Q: What surface of the target does the binder cover?

A: The target is a bacterial globin domain-containing protein. Two binder helices lie across its N-terminus and neighboring helices, where hydrophobic side chains sit among acidic ones. All structures and binding outcomes here are computed, not measured.

Q: The target sequence is MALNVELLQSSFALVAPRADELADYFYDRLFSDFPAVVPLFDAVEMPEQKKKLLASLKLVVENLRRPDVLESALKDMGLRHVDYGAREEHYPAVGQTLLKSLAHVAGDAWNPELTDAWAEAYSVVADLMLAGAEEVVVA

The starting binder is SEEEEEEEREVPEFRFLIRRYTDLRRRMAALRRQFRNPAGREEARAWMALLRRLERRMERRMAAFVASRDNPEVERIYLAFLRENARRRRQ

The predicted pose of the binder on its target:
């Protein structure tokens, strides 16, 4: 398996009942730790952004055994983020913040193996989104 | 000068592309070990096909980065990368 599907799905199931807390913490940490990204969100409705974040995580976790579905969906998502002003340099900040947020909500259930699994998953997600973004920008 | 400052920024940007490529290659190697499990072999092949498409895109992006810039240090790094990458792929 390219990704640890069982570990990713079980840990997401643990966090999912507190999804609102995850989304709130994520954006609080993102803006605090990476203030340079704040202007990207000037014109957006934050409750909608939180819903999109949670829907994106669910999409990834539900399709870990369907790489064709993931590729198509994540390239489309990357394409849409170009219009929002997202750039390649922003993806590491998002990834680091996501890992912190998952660990925060999972609490004592979090361990280094989960960090590795989610870091690996995020790397693939980011690469696919950037591939989608490159198809539009280059064209 | 602005040209010198731009060239200095290009080096870390290019090294980041190499790091992403290297991480992808490590993931592909780990996936190959999973082919020993018959129950997951079709899924592993689908993942490998996806990762190979990303690999080819990253190779093209590195080549385009070098070709679109007149930066001797980036070119030196790229040539060293190509030699090391060819060695690893022969194994």
């Amino acid at each position: 398996m390219a990704l640890n599907v069982e570990l990713l799905q079980s840990s997401f199931a643990l966090v999912a009942p507190r999804a609102d807390e995850l989304a709130d913490y994520f954006y609080d940490r993102l803006f605090s730790d990476f203030p340079a990204v704040v202007p990207l969100f000037d014109a957006v409705e934050m409750p909608e952004q939180k819903k999109k974040l949670l829907a994106s995580l669910k999409l990834v976790v539900e399709n870990l055994r369907r790489p064709d579905v993931l590729e198509s969906a994540l390239k489309d998502m990357g394409l849409r983020h170009v219009d929002y002003g997202a750039r390649e340099e922003h993806y590491p900040a998002v990834g680091q913040t996501l890992l912190k947020s998952l660990a925060h909500v999972a609490g004592d259930a979090w361990n280094p193996e989960l960090t590795d699994a989610w870091a690996e998953a995020y790397s693939v997600v980011a690469d696919l989104m950037l591939a989608g973004a490159e198809e539009v920008v280059v064209a | 000068s602005e040209e010198e400052e731009e060239e200095e920024r290009e080096v870390p940007e290019f090294r980041f592309l190499i790091r992403r490529y290297t991480d992808l290659r490590r993931r592909m190697a780990a996936l190959r070990r999973q082919f020993r499990n018959p129950a997951g072999r079709e899924e592993a092949r689908a993942w490998m096909a996806l990762l190979r498409r990303l690999e080819r895109r990253m190779e093209r992006r590195m080549a385009a980065f070098v070709a679109s810039r007149d930066n001797p240090e980036v070119e030196r790094i790229y040539l060293a990368f190509l030699r090391e990458n060819a060695r690893r792929r022969r194994q």

Each candidate is compared with the parent, the best design so far. What comes of R to H at position 57?

A: The binder's R57, in helix 2, rests on target A131 and forms salt bridges with E134 and E135. The candidate ranks far better and becomes the parent. Histidine lies against A131 and E134 and hydrogen-bonds to E134, so a compact ring may fit here better than a long, flexible charge.

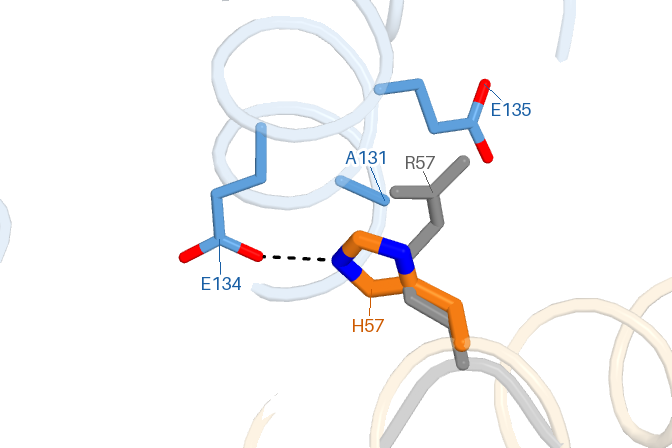
R to H at position 57 beside target A131, E134 and E135, with the old side chain gray, the new orange and the target blue. Throughout, dashed lines are the polar contacts of just the one model drawn; the description keeps to bonds found in a majority of the models.

Q: What about E to L at position 43, L to V at position 50 and A to V at position 64?

A: In helix 2, E43 touches target M1 and pairs with R65; L50 contacts target P67, E71 and L128; A64 has no steady partner. Predicted binding is stronger, and all three substitutions carry forward. L43 lies against target R65 and P67, V50 keeps leucine's partners, and V64 remains free. Better nonpolar fit is plausible, but this candidate cannot apportion credit.

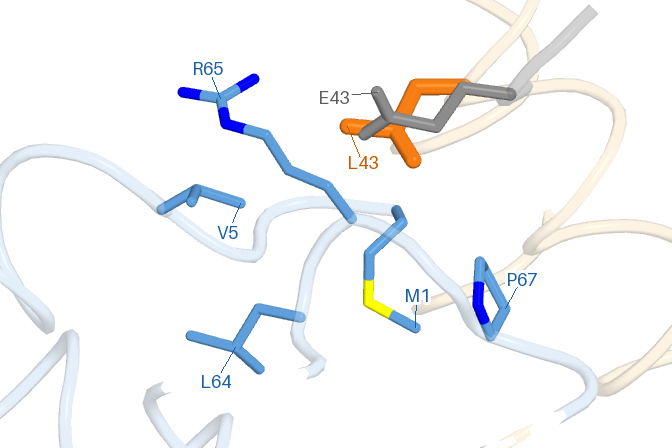
E to L at position 43, near target M1, R65 and P67.

Q: And V to R at position 64?

A: The valine makes no lasting target contact. The ranking is essentially unchanged, so the parent stays. Arginine reaches target V138, apparently to little benefit.

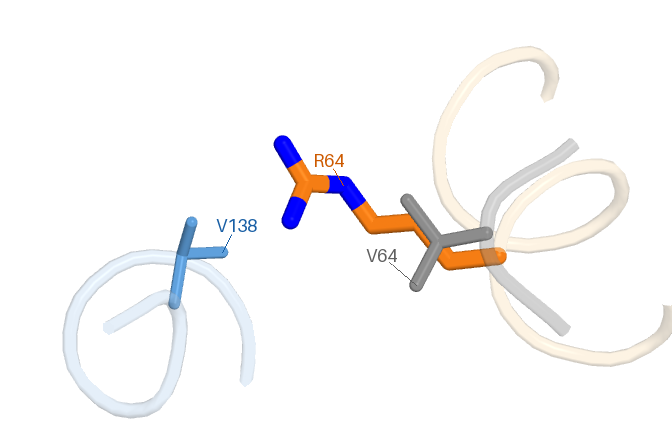
V to R at position 64, near target V138.

Q: How about Q to P at position 34, R to M at position 53 and L to F at position 54?

A: Q34, in helix 1, hydrogen-bonds to the backbone of target M1. In helix 2, R53 pairs with target E71, and L54 rests on D127 and L128. The candidate ranks far worse, with no reliable placement on the target. Proline could disrupt the helix, methionine lacks the charge, and phenylalanine could crowd the interface.

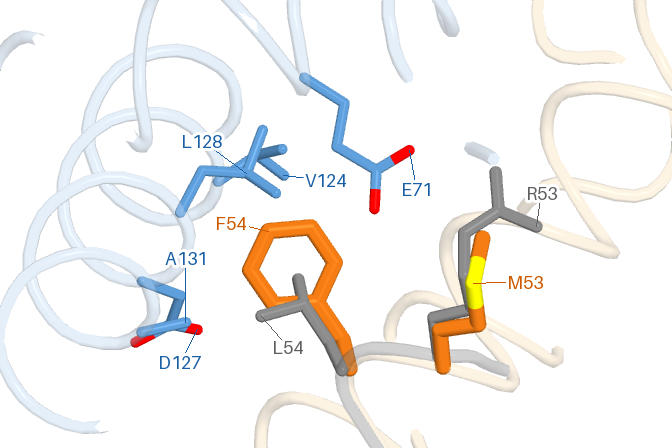
L to F at position 54 and R to M at position 53, overlaid on the parent's pose near target E71, D127 and L128.

Q: What does R to Q at position 53 do alone?

A: It replaces the arginine that bridges to target E71. Predicted binding is much weaker, and the binder's position becomes uncertain. Glutamine is polar but neutral, which suggests that the charge pair matters.

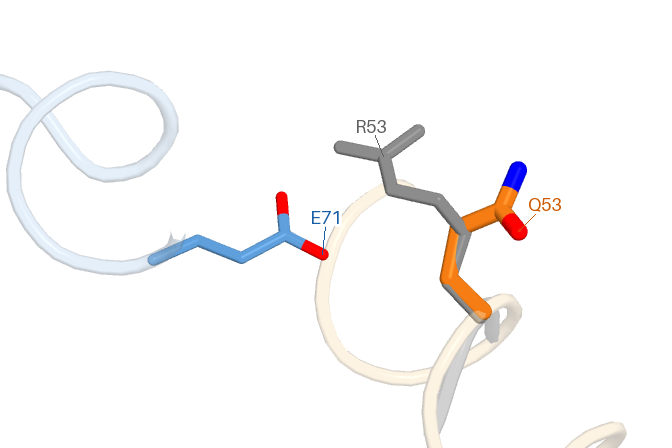
R to Q at position 53, overlaid on the parent's pose near target E71.

Q: Take F to Y at position 16, R to K at position 20 and L to F at position 54.

A: In helix 1, F16 touches target E88, while R20 bridges to E88, D127 and E134 and leans on L130. L54 contacts target D127 and L128. The combination is predicted to impair binding severely. Y16 gains a hydrogen bond to target E88, K20 keeps only D127, and F54 trades L128 for A131. Losing arginine's network may contribute, though the effects are entangled.

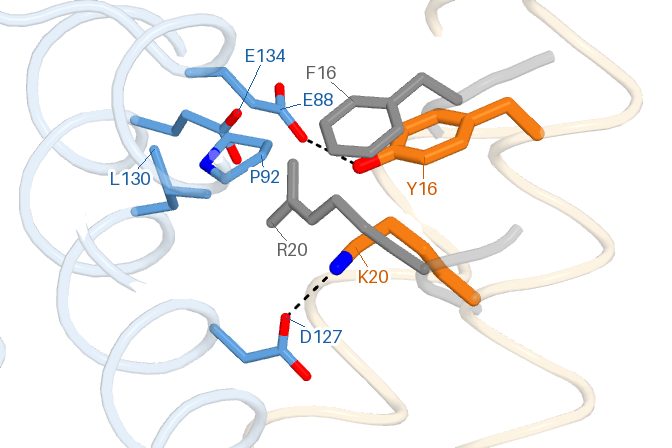
R to K at position 20 and F to Y at position 16, near target E88, D127 and E134.

Q: What follows from W to M at position 47?

A: W47, in helix 2, nestles among target M1, L3, L64, P67, L70 and V124, and hydrogen-bonds to the L64 backbone. The candidate is predicted to bind far more weakly, and no dependable pose emerges. Methionine probably cannot fill this hydrophobic site, and its side chain cannot donate that bond.

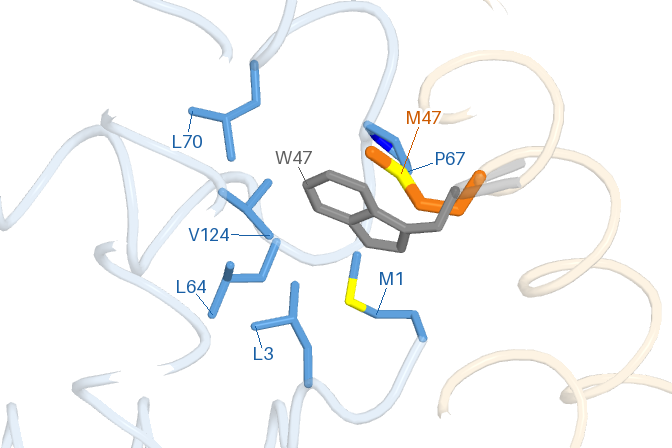
W to M at position 47, overlaid on the parent's pose among target L3, L64, P67, L70 and V124.

Q: And F to H at position 16, Q to W at position 34 and W to Y at position 47?

A: The original residues meet target E88, the M1 backbone and that hydrophobic site, respectively. This ranks far worse, without a trustworthy docked arrangement. Tyrosine may be a poor stand-in for tryptophan, but the other substitutions could also be responsible.

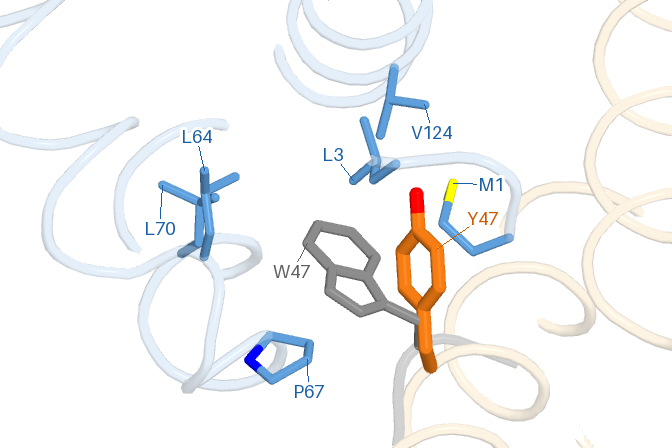
W to Y at position 47, overlaid on the parent's pose among target L3, L64, P67, L70 and V124.

Q: What about R to A at position 61?

A: This helix 2 arginine lies against target E134 and forms a salt bridge with it. Predicted binding holds steady, and the parent is retained. Alanine only grazes E134, so that bridge seems dispensable.

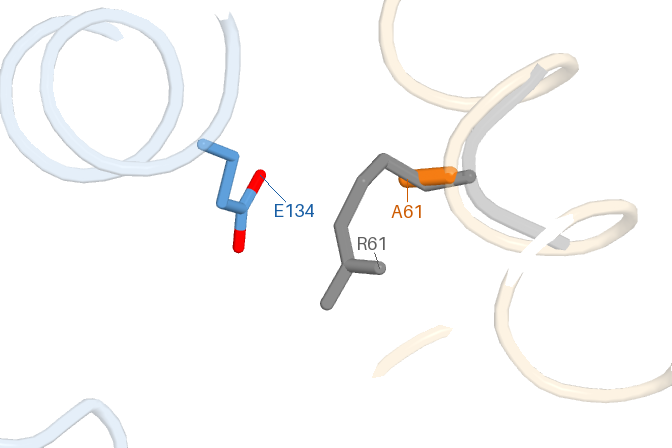
R to A at position 61, near target E134.

Q: And R to I at position 20?

A: R20 links target E88, D127 and E134 and touches L130. The substitution is predicted to diminish binding sharply. Isoleucine just brushes E88 and D127; this acidic cluster likely needs a long, positive side chain.

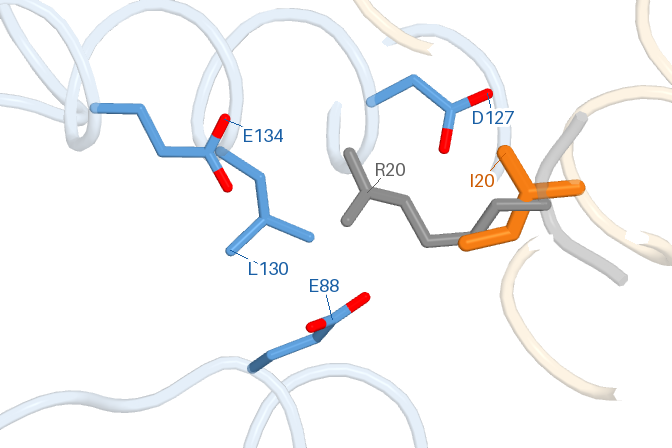
R to I at position 20, near target E88, D127, L130 and E134.

Q: How does I to L at position 77 fare?

A: I77, in helix 3, has no regular target partner. The candidate ranks about level and is not kept. Leucine also stays off the interface, consistent with a conservative swap.

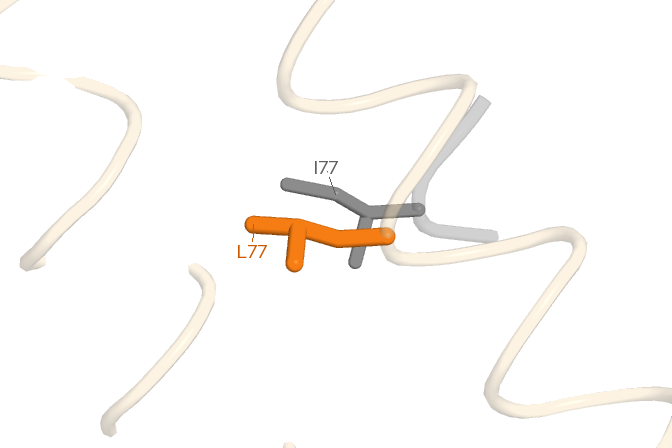
I to L at position 77, with no target residue close enough to draw.

Q: Consider R to L at position 20, R to F at position 27 and L to T at position 54.

A: R20 holds the acidic cluster; R27, also in helix 1, pairs with target E120 and hydrogen-bonds to S123; L54 rests on target D127 and L128. Predicted binding is far weaker. L20 touches target S123 and A126, F27 meets A2, L3, E120 and V124, and T54 keeps leucine's partners. The new packing apparently cannot replace the lost salt bridges, though no substitution is isolated.

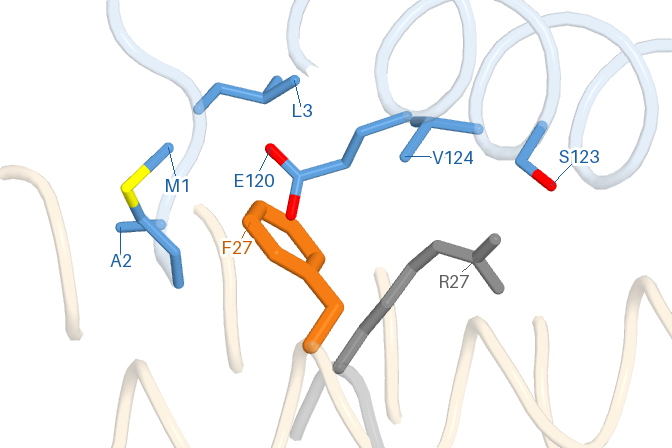
R to F at position 27, near target A2, L3, E120 and V124.

Q: What happens with R to V at position 61?

A: The parent's arginine still pairs with target E134. The substitution is predicted to boost binding, making this the new parent. Valine sits against target E134 and V138. Since alanine made no difference, added nonpolar contact is a likelier explanation than removal of the charge.

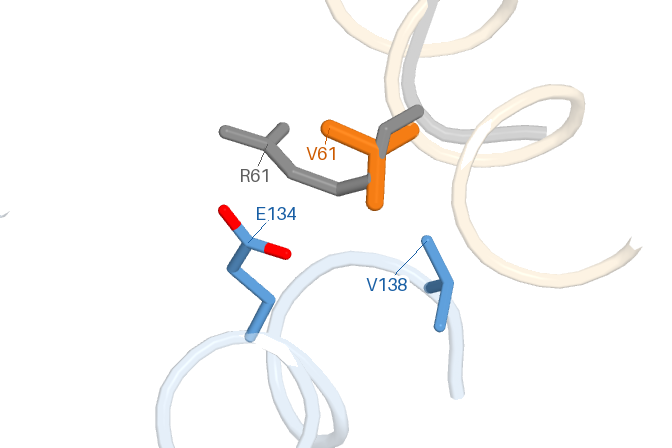
R to V at position 61, near target E134 and V138.

Q: And R to K at position 27?

A: R27 bridges to target E120, hydrogen-bonds to S123 and touches V124. The ranking hardly moves, so arginine stays. Lysine keeps S123 and V124 and pairs with D127 instead, suggesting that either positive residue serves.

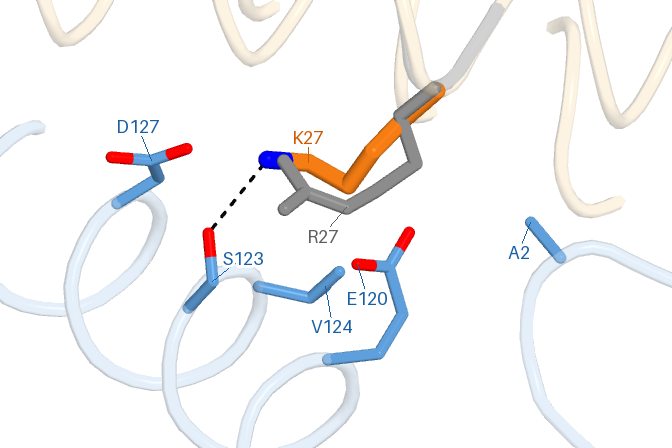
R to K at position 27, near target E120, S123, V124 and D127.

Q: What of F to R at position 65?

A: The binder's F65, in helix 2, has no consistent target contact. The candidate ranks far worse and cannot be placed with confidence. Interface contacts do not explain this; perhaps phenylalanine supports the binder's own fold.

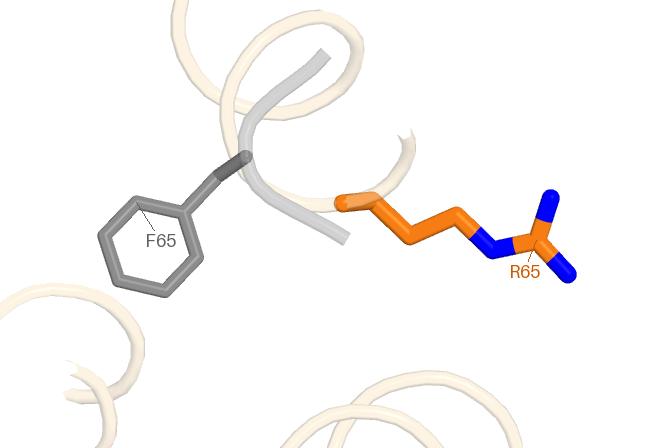
F to R at position 65, overlaid on the parent's pose, with no target residue close enough to draw.

Q: How about E to A at position 8?

A: E8, in helix 1, has no steady target partner. Predicted binding is much the same, and the parent stands. Alanine finds no partner either.

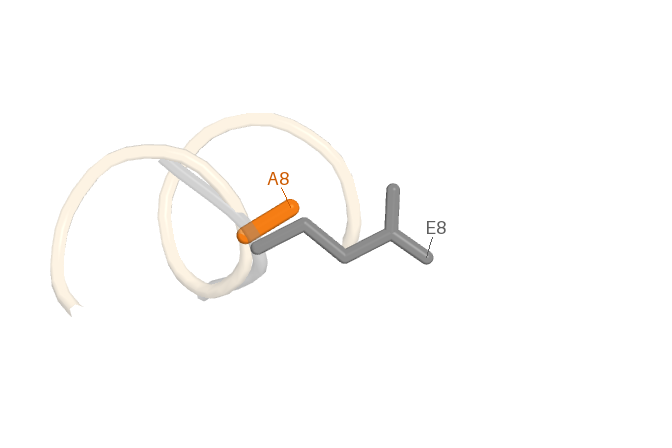
E to A at position 8, with no target residue close enough to draw.

Q: And M to Q at position 58?

A: M58, in helix 2, lies against target D127. The substitution is predicted to impair binding greatly, leaving the pose unresolved. That contact alone explains little, but a polar amide may suit the local packing poorly.

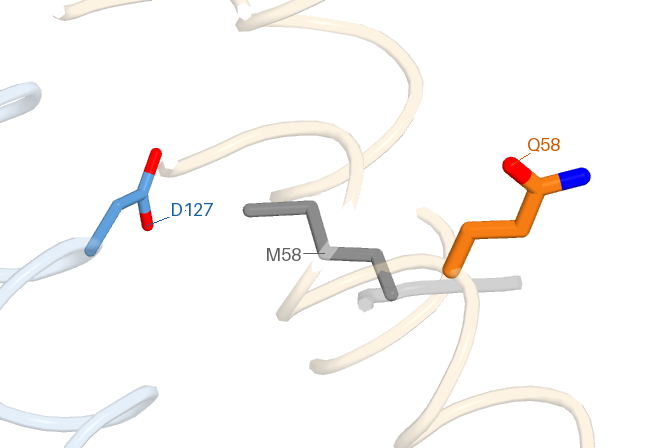
M to Q at position 58, overlaid on the parent's pose near target D127.

Q: What does E to N at position 13 do?

A: E13, in helix 1, sits near the similarly charged target E88. The candidate ranks on a par with the parent and is set aside. Asparagine scarcely reaches E88, while the binder's R9 now approaches target R87, so one repulsion may replace another.

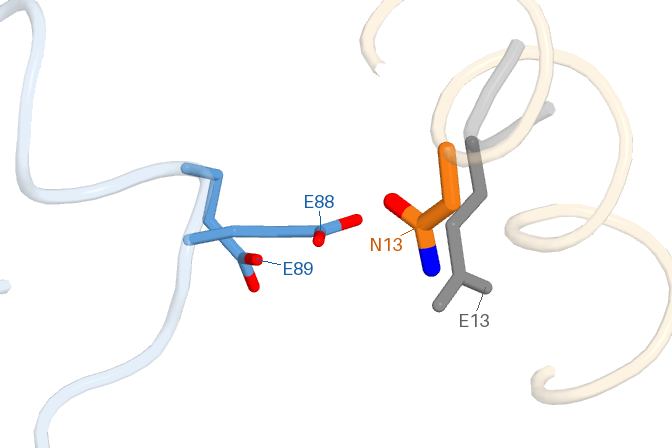
E to N at position 13, near target E88 and E89.

Q: And V to L at position 50?

A: V50 contacts target P67, E71 and L128. Restoring leucine gives far weaker predicted binding and no settled pose. The starting design accommodated leucine, so the preference for valine probably depends on the other substitutions, which may leave less room.

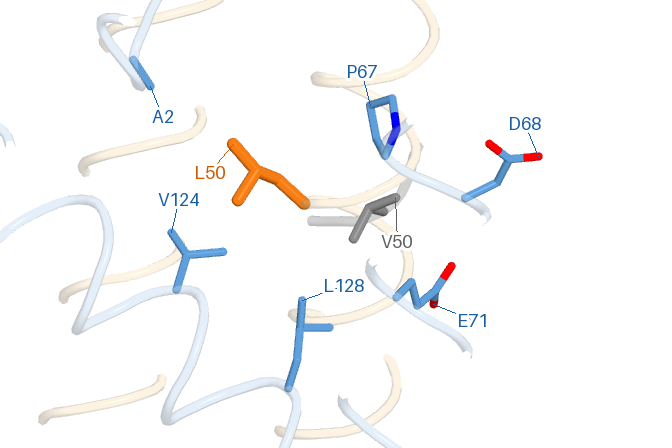
V to L at position 50, overlaid on the parent's pose near target P67, E71 and L128.

Q: Which design is best overall?

A: The one carrying L43, V50, H57, V61 and V64. It ranks far better than the start and has a confidently predicted interface. Its sequence is SEEEEEEEREVPEFRFLIRRYTDLRRRMAALRRQFRNPAGRELARAWMAVLRRLERHMERVMAVFVASRDNPEVERIYLAFLRENARRRRQ

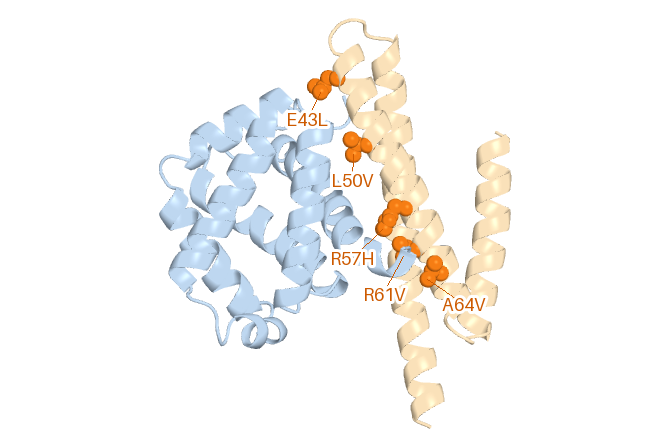
The final complex, with the target pale blue, the binder pale orange and side chains that differ from the start as orange spheres.

Q: What does this target want from a binder?

A: The predictions favor tryptophan at binder position 47, filling the hydrophobic site and bonding to the backbone of target L64. They favor arginine at 20 for the acidic cluster around target D127, arginine at 53 for target E71, and arginine or lysine at 27.

Compact residues do well nearby: histidine at 57 and valine at 61 against target E134, and, in this background, valine at 50. L43 and V64 are compatible, though their individual benefit is unproven.

The predictions argue against neutralizing positions 20 or 53, shrinking W47, enlarging V50, or making M58 or F65 polar, even though the binder's F65 has no steady contact with the target.